Interviewer: What chemical problem does this site pose?

Designer: The target, a bacterial ATP synthase epsilon chain, presents strands and loops where exposed hydrophobic side chains lie among acidic and basic ones. A helical minibinder of 84 residues has to cover the greasy parts without leaving nearby charges buried and unpaired. Every structure and outcome here is computed, and no affinity is measured.

Interviewer: The target sequence is MKFFLEIITPERLAYKDEVDMVTAPTARGIIGVLAHHVPLFTRLLDGEVKITKGSEEFFLAIGGGFMEVTKDRVSILVTRAVHARELNEVEIKKAESRARDALSRGVKGAELVEAQSLLRRTLLEMKVVRRKRLVIH

The starting binder is DDDEDDEESEKIHKRALEIYGRQLEFYKKQKDPDLEEVRELAKQLKKLGKAMKKKKVSKSTKNAFKKLFGRVIKFLKKVEKKNQ

In silico complex, binder last:
């Protein structure tokens, strides 16, 4: 049984389809949502979203946000959503290196927050991009 | 090109405002709403507002944003006062 899933960022509609399951990171742990799940609002953490459609799995790296589960659909509103195939491992490694360099220089204030956030994001993105490379049949 | 991008952005902004509005109502029904979740709602709306400034936004959508943001800020202050 499928349900309608949408993943929305302030800039774009990152995903829209009928799917079998979505797995998302919440403050209370990773949850999986199937068709006819009870209504739910929950906060999402930065992390990996897994979408299951038939025999296929799709992975996205997300920034924090919220998930709404209704009778008809699941809506995920997040600050960022990047599909694994959109990720460039070389650019991720460059961004990781810049973040680590900033932290080693002892940056403070907003620059510290940005460096910490960037490091966390790039580590997540590296995990997601490598899932794409490891799917072999 | 520009017209198609504006229409898609308008749909996204309206959809997000609808969901955030239901989220606010969800928190208002809770006996002890979580302060950090209400703060996160306010933060997400602020980010939406910044994204809307980069696009041509209908007067209707801009007014809906202003109304919802005001309601969220008012509610946040109420929750903060209760938690002090």
């Amino acid at each position: 049984m499928k349900f309608f899933l949408e993943i929305i960022t302030p800039e774009r509609l990152a995903y829209k389809d009928e799917v079998d399951m979505v797995t998302a990171p919440t403050a209370r742990g990773i949850i999986g949502v199937l068709a006819h799940h009870v209504p739910l609002f929950t906060r999402l953490l930065d992390g990996e979203v897994k979408i299951t459609k038939g025999s296929e799995e799709f992975f996205l790296a997300i920034g924090g946000g919220f998930m709404e589960v209704t009778k008809d659909r699941v809506s995920i509103l997040v600050t960022r959503a990047v599909h694994a195939r959109e990720l460039n491992e070389v650019e991720i490694k460059k961004a990781e290196s810049r973040a680590r360099d900033a932290l080693s220089r002892g940056v403070k204030g907003a620059e510290l927050v940005e460096a910490q956030s960037l490091l966390r994001r790039t580590l997540l993105e590296m995990k997601v991009v490598r899932r794409k490379r490891l799917v072999i049949h | 090109d520009d017209d198609e991008d504006d229409e898609e952005s308008e749909k996204i902004h309206k959809r997000a405002l609808e969901i955030y509005g239901r989220q606010l109502e969800f928190y208002k029904k809770q006996k002890d709403p979580d302060l950090e979740e209400v703060r996160e709602l306010a933060k997400q709306l602020k980010k939406l507002g910044k994204a809307m400034k980069k696009k041509k936004v209908s007067k209707s959508t801009k007014n809906a944003f202003k109304k919802l943001f005001g309601r969220v800020i008012k509610f946040l202050k109420k929750v903060e006062k209760k938690n002090q």

How do they meet?

Designer: The binder's first helix runs across target residues I8, L77, E68 and F41, while its second faces R43, F66, T79 and P10. Each round is compared with the reference, the best design so far.

Interviewer: What comes of A16->S + F26->H in the binder?

Designer: The pair is predicted to strengthen binding and becomes the reference. Both sit in the first helix. S16 grazes target L77, as alanine did, and also I8, while H26 keeps a ring against target F41. Binder R15 and E40 lose their packing on target I8 and R43, respectively, so the contacts don't explain the gain.

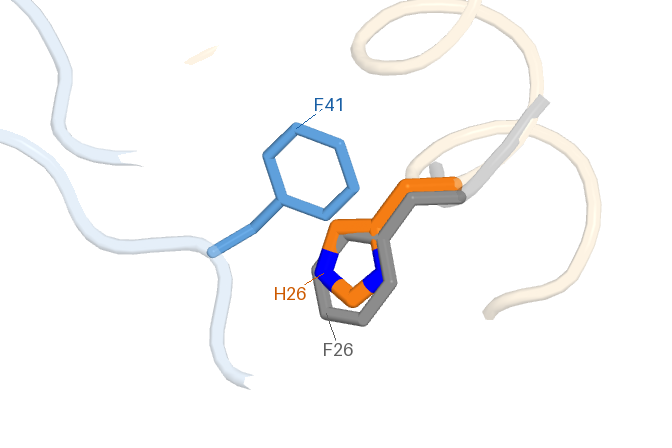
Binder F26->H beside target F41, with the old side chain gray, the new one orange and target residues blue. Dashes in these pictures mark polar contacts in a single prediction; the text follows the consensus of the predictions, so the two can differ.

Interviewer: And I19->G + Q44->S?

Designer: That is predicted to weaken binding sharply. I19 rests on target E68 and L77, whereas glycine only skims L77 and F66. In the second helix, Q44 hydrogen-bonds to the target's G64 backbone and lies against F66, but serine makes no lasting contact. Both probably lack the reach they need.

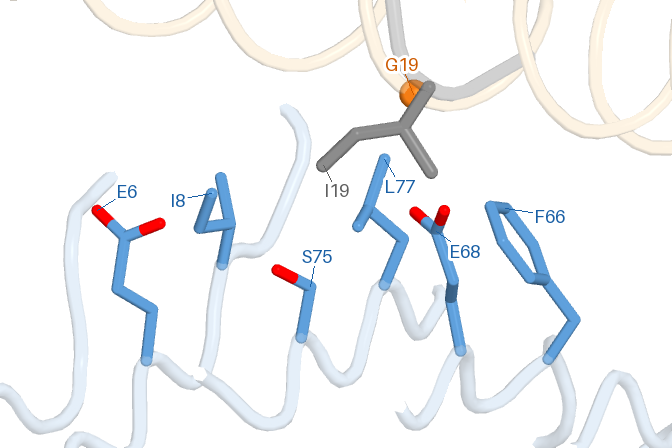
Binder I19->G with target E6, I8, F66, E68, S75 and L77.

Interviewer: What about I19->R + E40->V?

Designer: It is predicted to weaken binding greatly. The complex has no reliable modelled arrangement, so I can't describe new contacts. The reference has I19 on target E68 and L77, and E40 on F66. A charge beside L77 could be costly, as could valine's poorer fit to a helix, but that is conjecture.

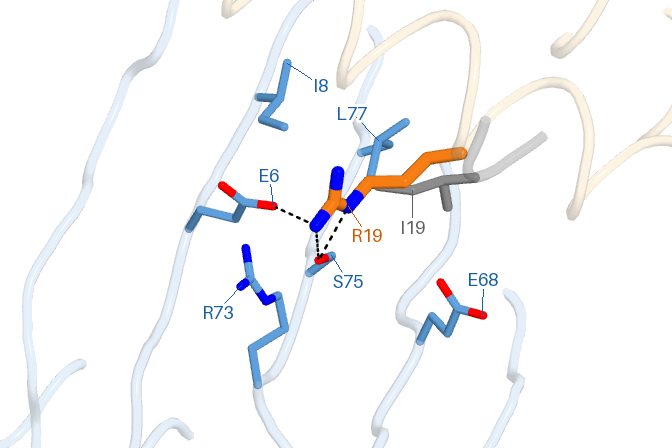
Binder I19->R with target E6, I8, E68, R73, S75 and L77.

Interviewer: How does R22->Y + Q23->M fare?

Designer: These first-helix substitutions are predicted to weaken binding by a wide margin. R22 forms a salt bridge with target E68, which neutral tyrosine merely brushes. M23 lies on target F41 and F66 just as glutamine does. Binder Y27 gains packing on F66 and I19 loses it on E68. The missing charge pair is my main suspect.

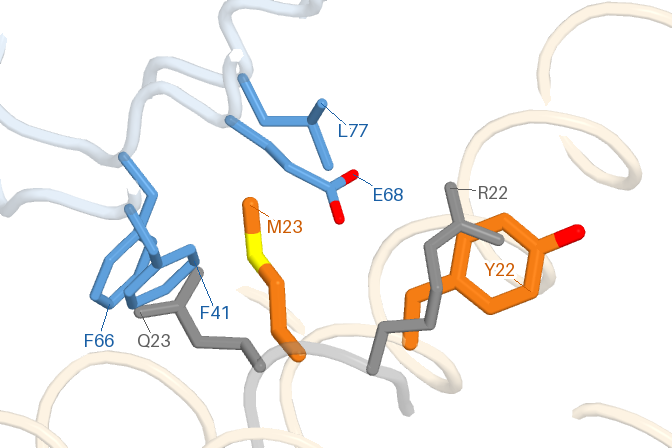
Binder R22->Y + Q23->M with target F41, F66, E68 and L77.

Interviewer: Suppose we take E8->F + A51->P.

Designer: Those are predicted to weaken binding severely. In the first helix, F8 finds target L13 where glutamate has no stable partner, though binder I12 comes off target R12. P51 sits on target P10, as alanine does. Proline lacks a backbone NH, so it may distort the second helix.

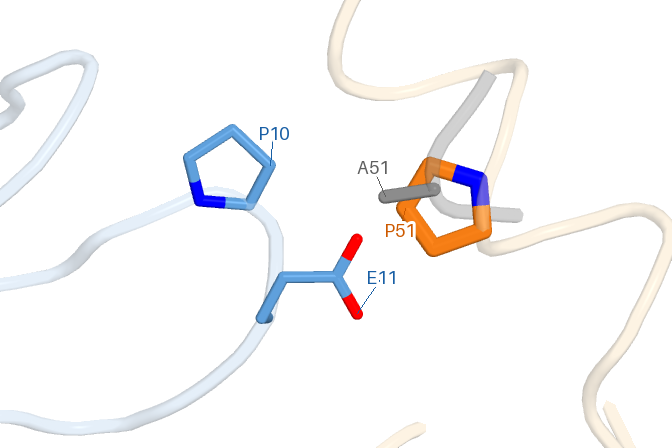
Binder A51->P near target P10 and E11.

Interviewer: What does R22->I do alone?

Designer: It is predicted to weaken binding markedly. Isoleucine settles on target F41 but gives up the salt bridge to E68. Again binder Y27 gains F66 and I19 loses E68. This single substitution suggests that extra hydrophobic contact cannot replace arginine's long, charged reach.

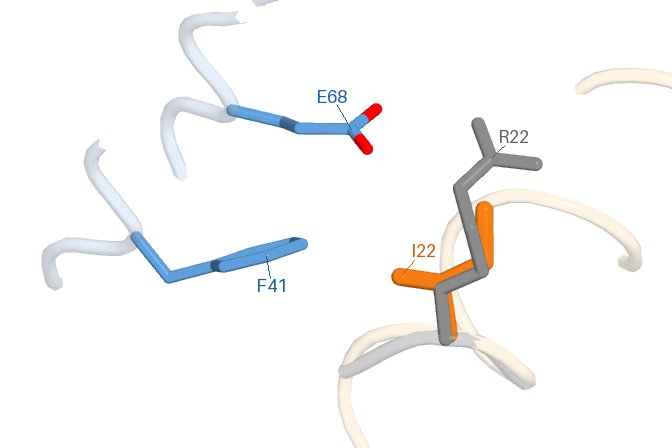
Binder R22->I with target F41 and E68.

Interviewer: And Y20->F + A51->G?

Designer: Together they are predicted to weaken binding heavily. In the first helix, F20 keeps tyrosine's contact with target L77 and adds F66, while binder E40 regains R43. Glycine, however, leaves target P10 and tends to loosen helices. That may be the cost, although the lost tyrosine hydroxyl could matter too.

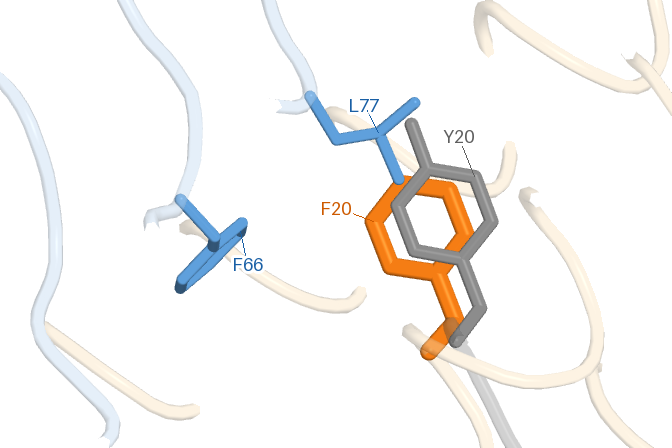
Binder Y20->F with target F66 and L77.

Interviewer: Where does Y27->F + E37->D take us?

Designer: It is predicted to strengthen binding, and both substitutions carry forward. In the first helix, F27 nestles against target F66, which tyrosine only grazes. In the second, D37 adds a salt bridge to its packing on target R43. Binder E40 also gains contact with R43 and G65, including a hydrogen bond to the G65 backbone. Ring packing and charge pairing may both contribute.

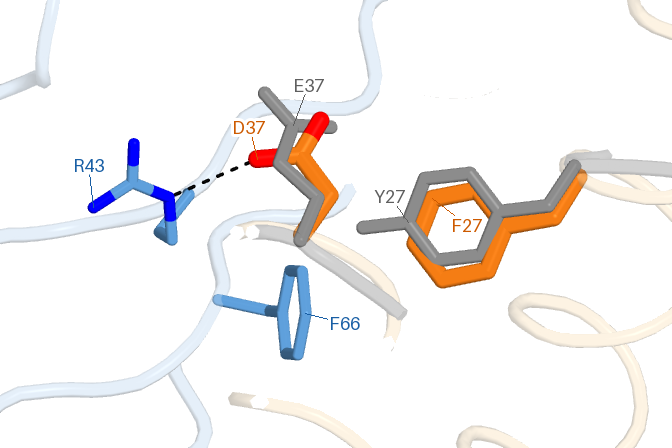
Binder Y27->F + E37->D with target R43 and F66.

Interviewer: What happens with R15->H + Q44->F?

Designer: They are predicted to weaken binding. In the first helix, H15 trades the salt bridge with target E6 for a hydrogen bond and packing, and removes a positive charge near target R73. F44 spreads over G64, G65, F66, V78 and T79 but cannot make glutamine's hydrogen bond to G64. Binder E40 loses G65. Broader coverage apparently fails to repay the polar losses.

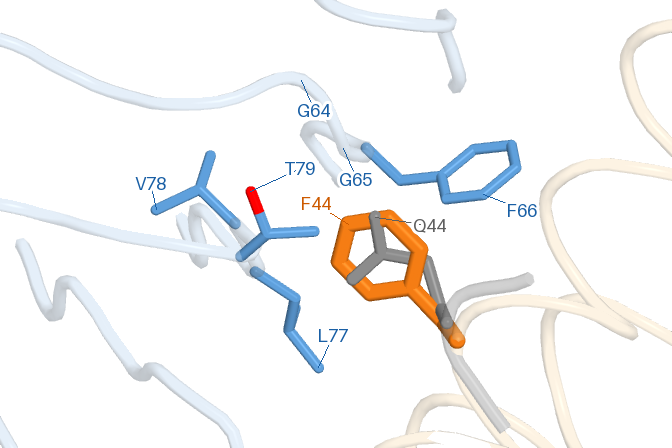
Binder Q44->F with target G64, G65, F66, L77, V78 and T79.

Interviewer: How about I19->M + D34->P?

Designer: That combination is predicted to weaken binding substantially. Methionine keeps target L77 but shifts from E68 to S75. In the loop after the first helix, proline removes an acid that brushes target R43 and has no regular partner itself. Binder E40 loses its hydrogen bond to G65. Either altered packing or a stiffer, less acidic loop could be responsible.

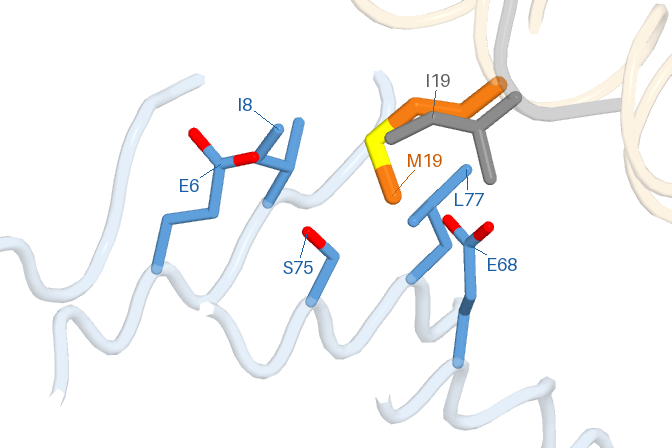
Binder I19->M with target E6, I8, E68, S75 and L77.

Interviewer: And R22->V + L48->F?

Designer: Those are predicted to weaken binding drastically. Short, uncharged valine hardly reaches target E68, so the salt bridge disappears. In the second helix, F48 lies on target P10 as leucine does. Binder K55 gains a hydrogen bond to the target's E11 backbone, while E40 loses G65. The result fits a need for arginine, without clearing F48.

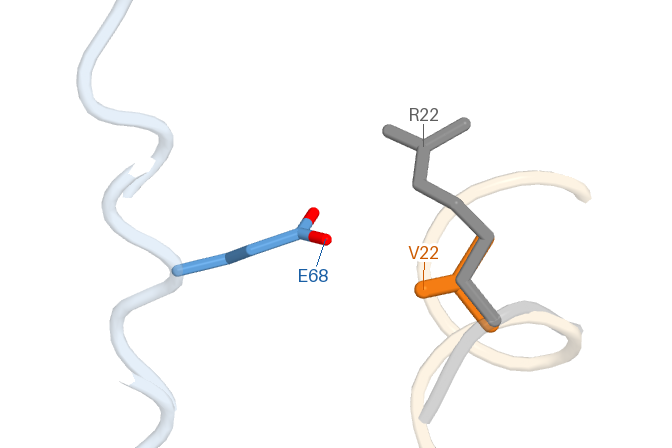
Binder R22->V beside target E68.

Interviewer: What does S60->K bring?

Designer: It is predicted to leave binding essentially unchanged, and the reference stays. This position is in the third helix, where neither serine nor lysine keeps contact with the target, so the added charge presumably has little to act on.

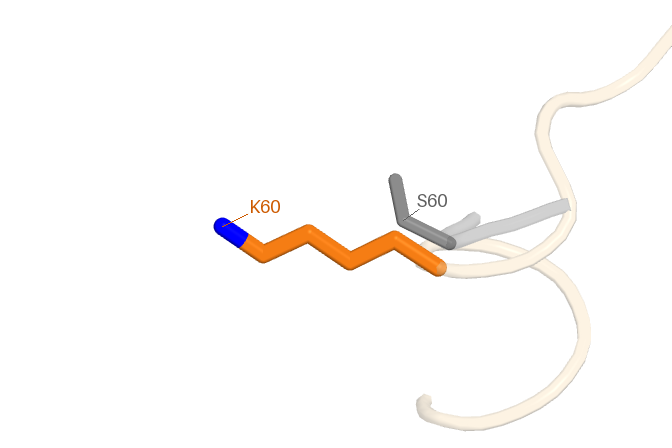
Binder S60->K, with no target residue close enough to be drawn.

Interviewer: What follows from R22->K + Q44->D?

Designer: The pair is predicted to weaken binding considerably. Lysine preserves the salt bridge to target E68 and also leans on F41. Aspartate, shorter than glutamine and unable to donate its hydrogen bond to G64, only skims that region, and binder E40 loses G65. I suspect D44, but lysine isn't shown to be harmless.

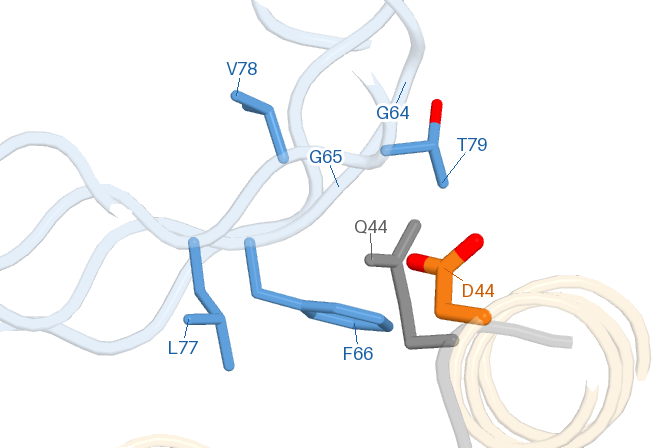
Binder Q44->D with target G64, G65, F66, L77, V78 and T79.

Interviewer: And with R22->N + E40->L?

Designer: That is predicted to weaken binding steeply. Asparagine forfeits the E68 salt bridge. L40 covers target G64, G65 and F66 but gives up R43 and the hydrogen bond to G65. Binder Q44 switches its backbone partner from G64 to L77, while D37 gains F66 and K47 gains P10. The second helix seems to shift without making up for the losses.

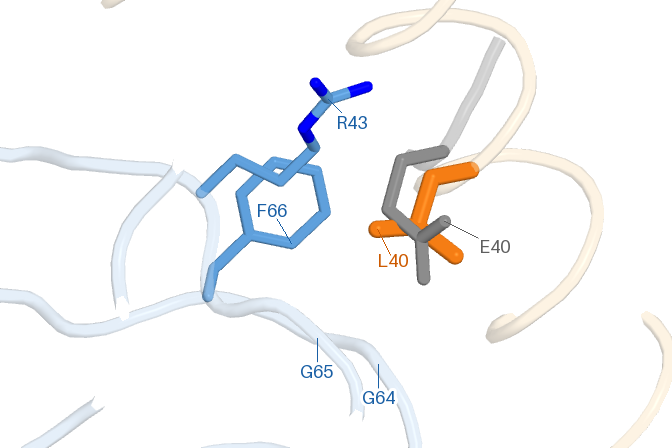
Binder E40->L with target R43, G64, G65 and F66.

Interviewer: What about Q23->E + F27->I?

Designer: They are predicted to leave binding about the same, so neither is kept. E23 retains glutamine's contacts with target F41 and F66. I27 loses F66, and binder D37 stops packing on R43. Either those contacts are dispensable or the substitutions offset each other.

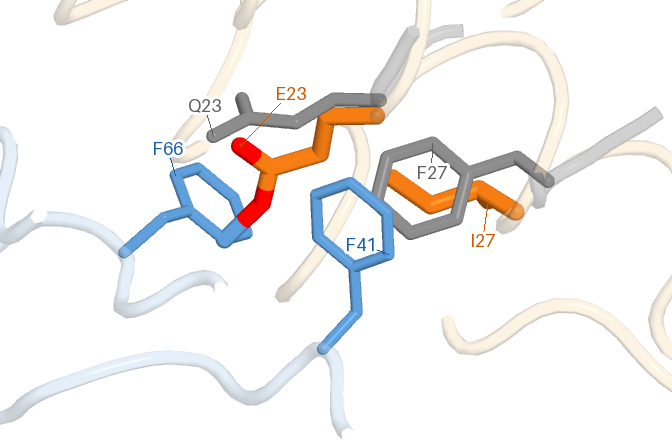
Binder Q23->E + F27->I with target F41 and F66.

Interviewer: And Q23->G?

Designer: It is predicted to strengthen binding and becomes the reference. Glycine gives up glutamine's packing on target F41 and F66, only brushing F41, and binder F27 now reaches that ring. Binder D37 loses packing on R43, and E40 loses G65. Removing the side chain may let the aromatic rings meet, outweighing those losses.

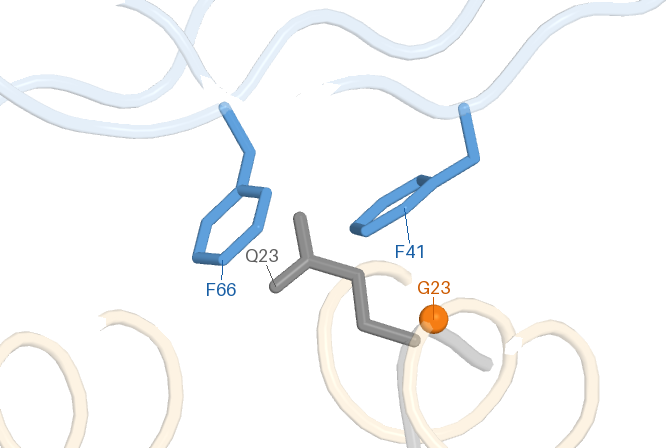
Binder Q23->G with target F41 and F66.

Interviewer: Which design comes out best overall?

Designer: That one, carrying A16->S + Q23->G + F26->H + Y27->F + E37->D. Its modelled interface is confident, and it is predicted to bind far more strongly than the start.

Its sequence is DDDEDDEESEKIHKRSLEIYGRGLEHFKKQKDPDLEDVRELAKQLKKLGKAMKKKKVSKSTKNAFKKLFGRVIKFLKKVEKKNQ

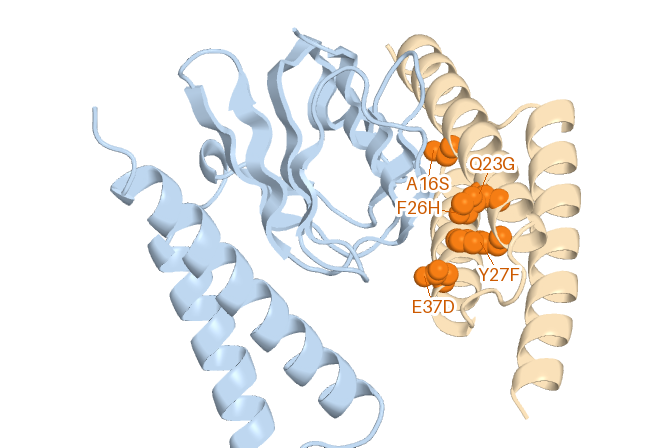
The final complex, with the target pale blue, the binder pale orange and side chains that differ from the start as orange spheres.

Interviewer: So what does this target want from a binder?

Designer: The predictions favor a hydrophobic center bordered by matched charges. Binder I19 and Y20 cover target L77, H26 and F27 meet F41, and F27 and L41 rest on F66. Glycine is favored over glutamine at 23, apparently to make room. Small A51 suits target P10.

Around that center, they favor arginines at binder positions 22 and 15, paired with target E68 and E6, and acids at 34 and 37, which in the final model bridge to target R28 and R43. E40 lies along R43 and F66, and Q44 supplies a long hydrogen-bond donor for the G64 backbone.

They argue most directly against trading R22 for a hydrophobic residue. More tentatively, since those substitutions come in pairs, they disfavor replacing I19, E40 or Q44, or putting proline or glycine at 51. Extra packing is not expected to help when it costs a well-placed polar interaction.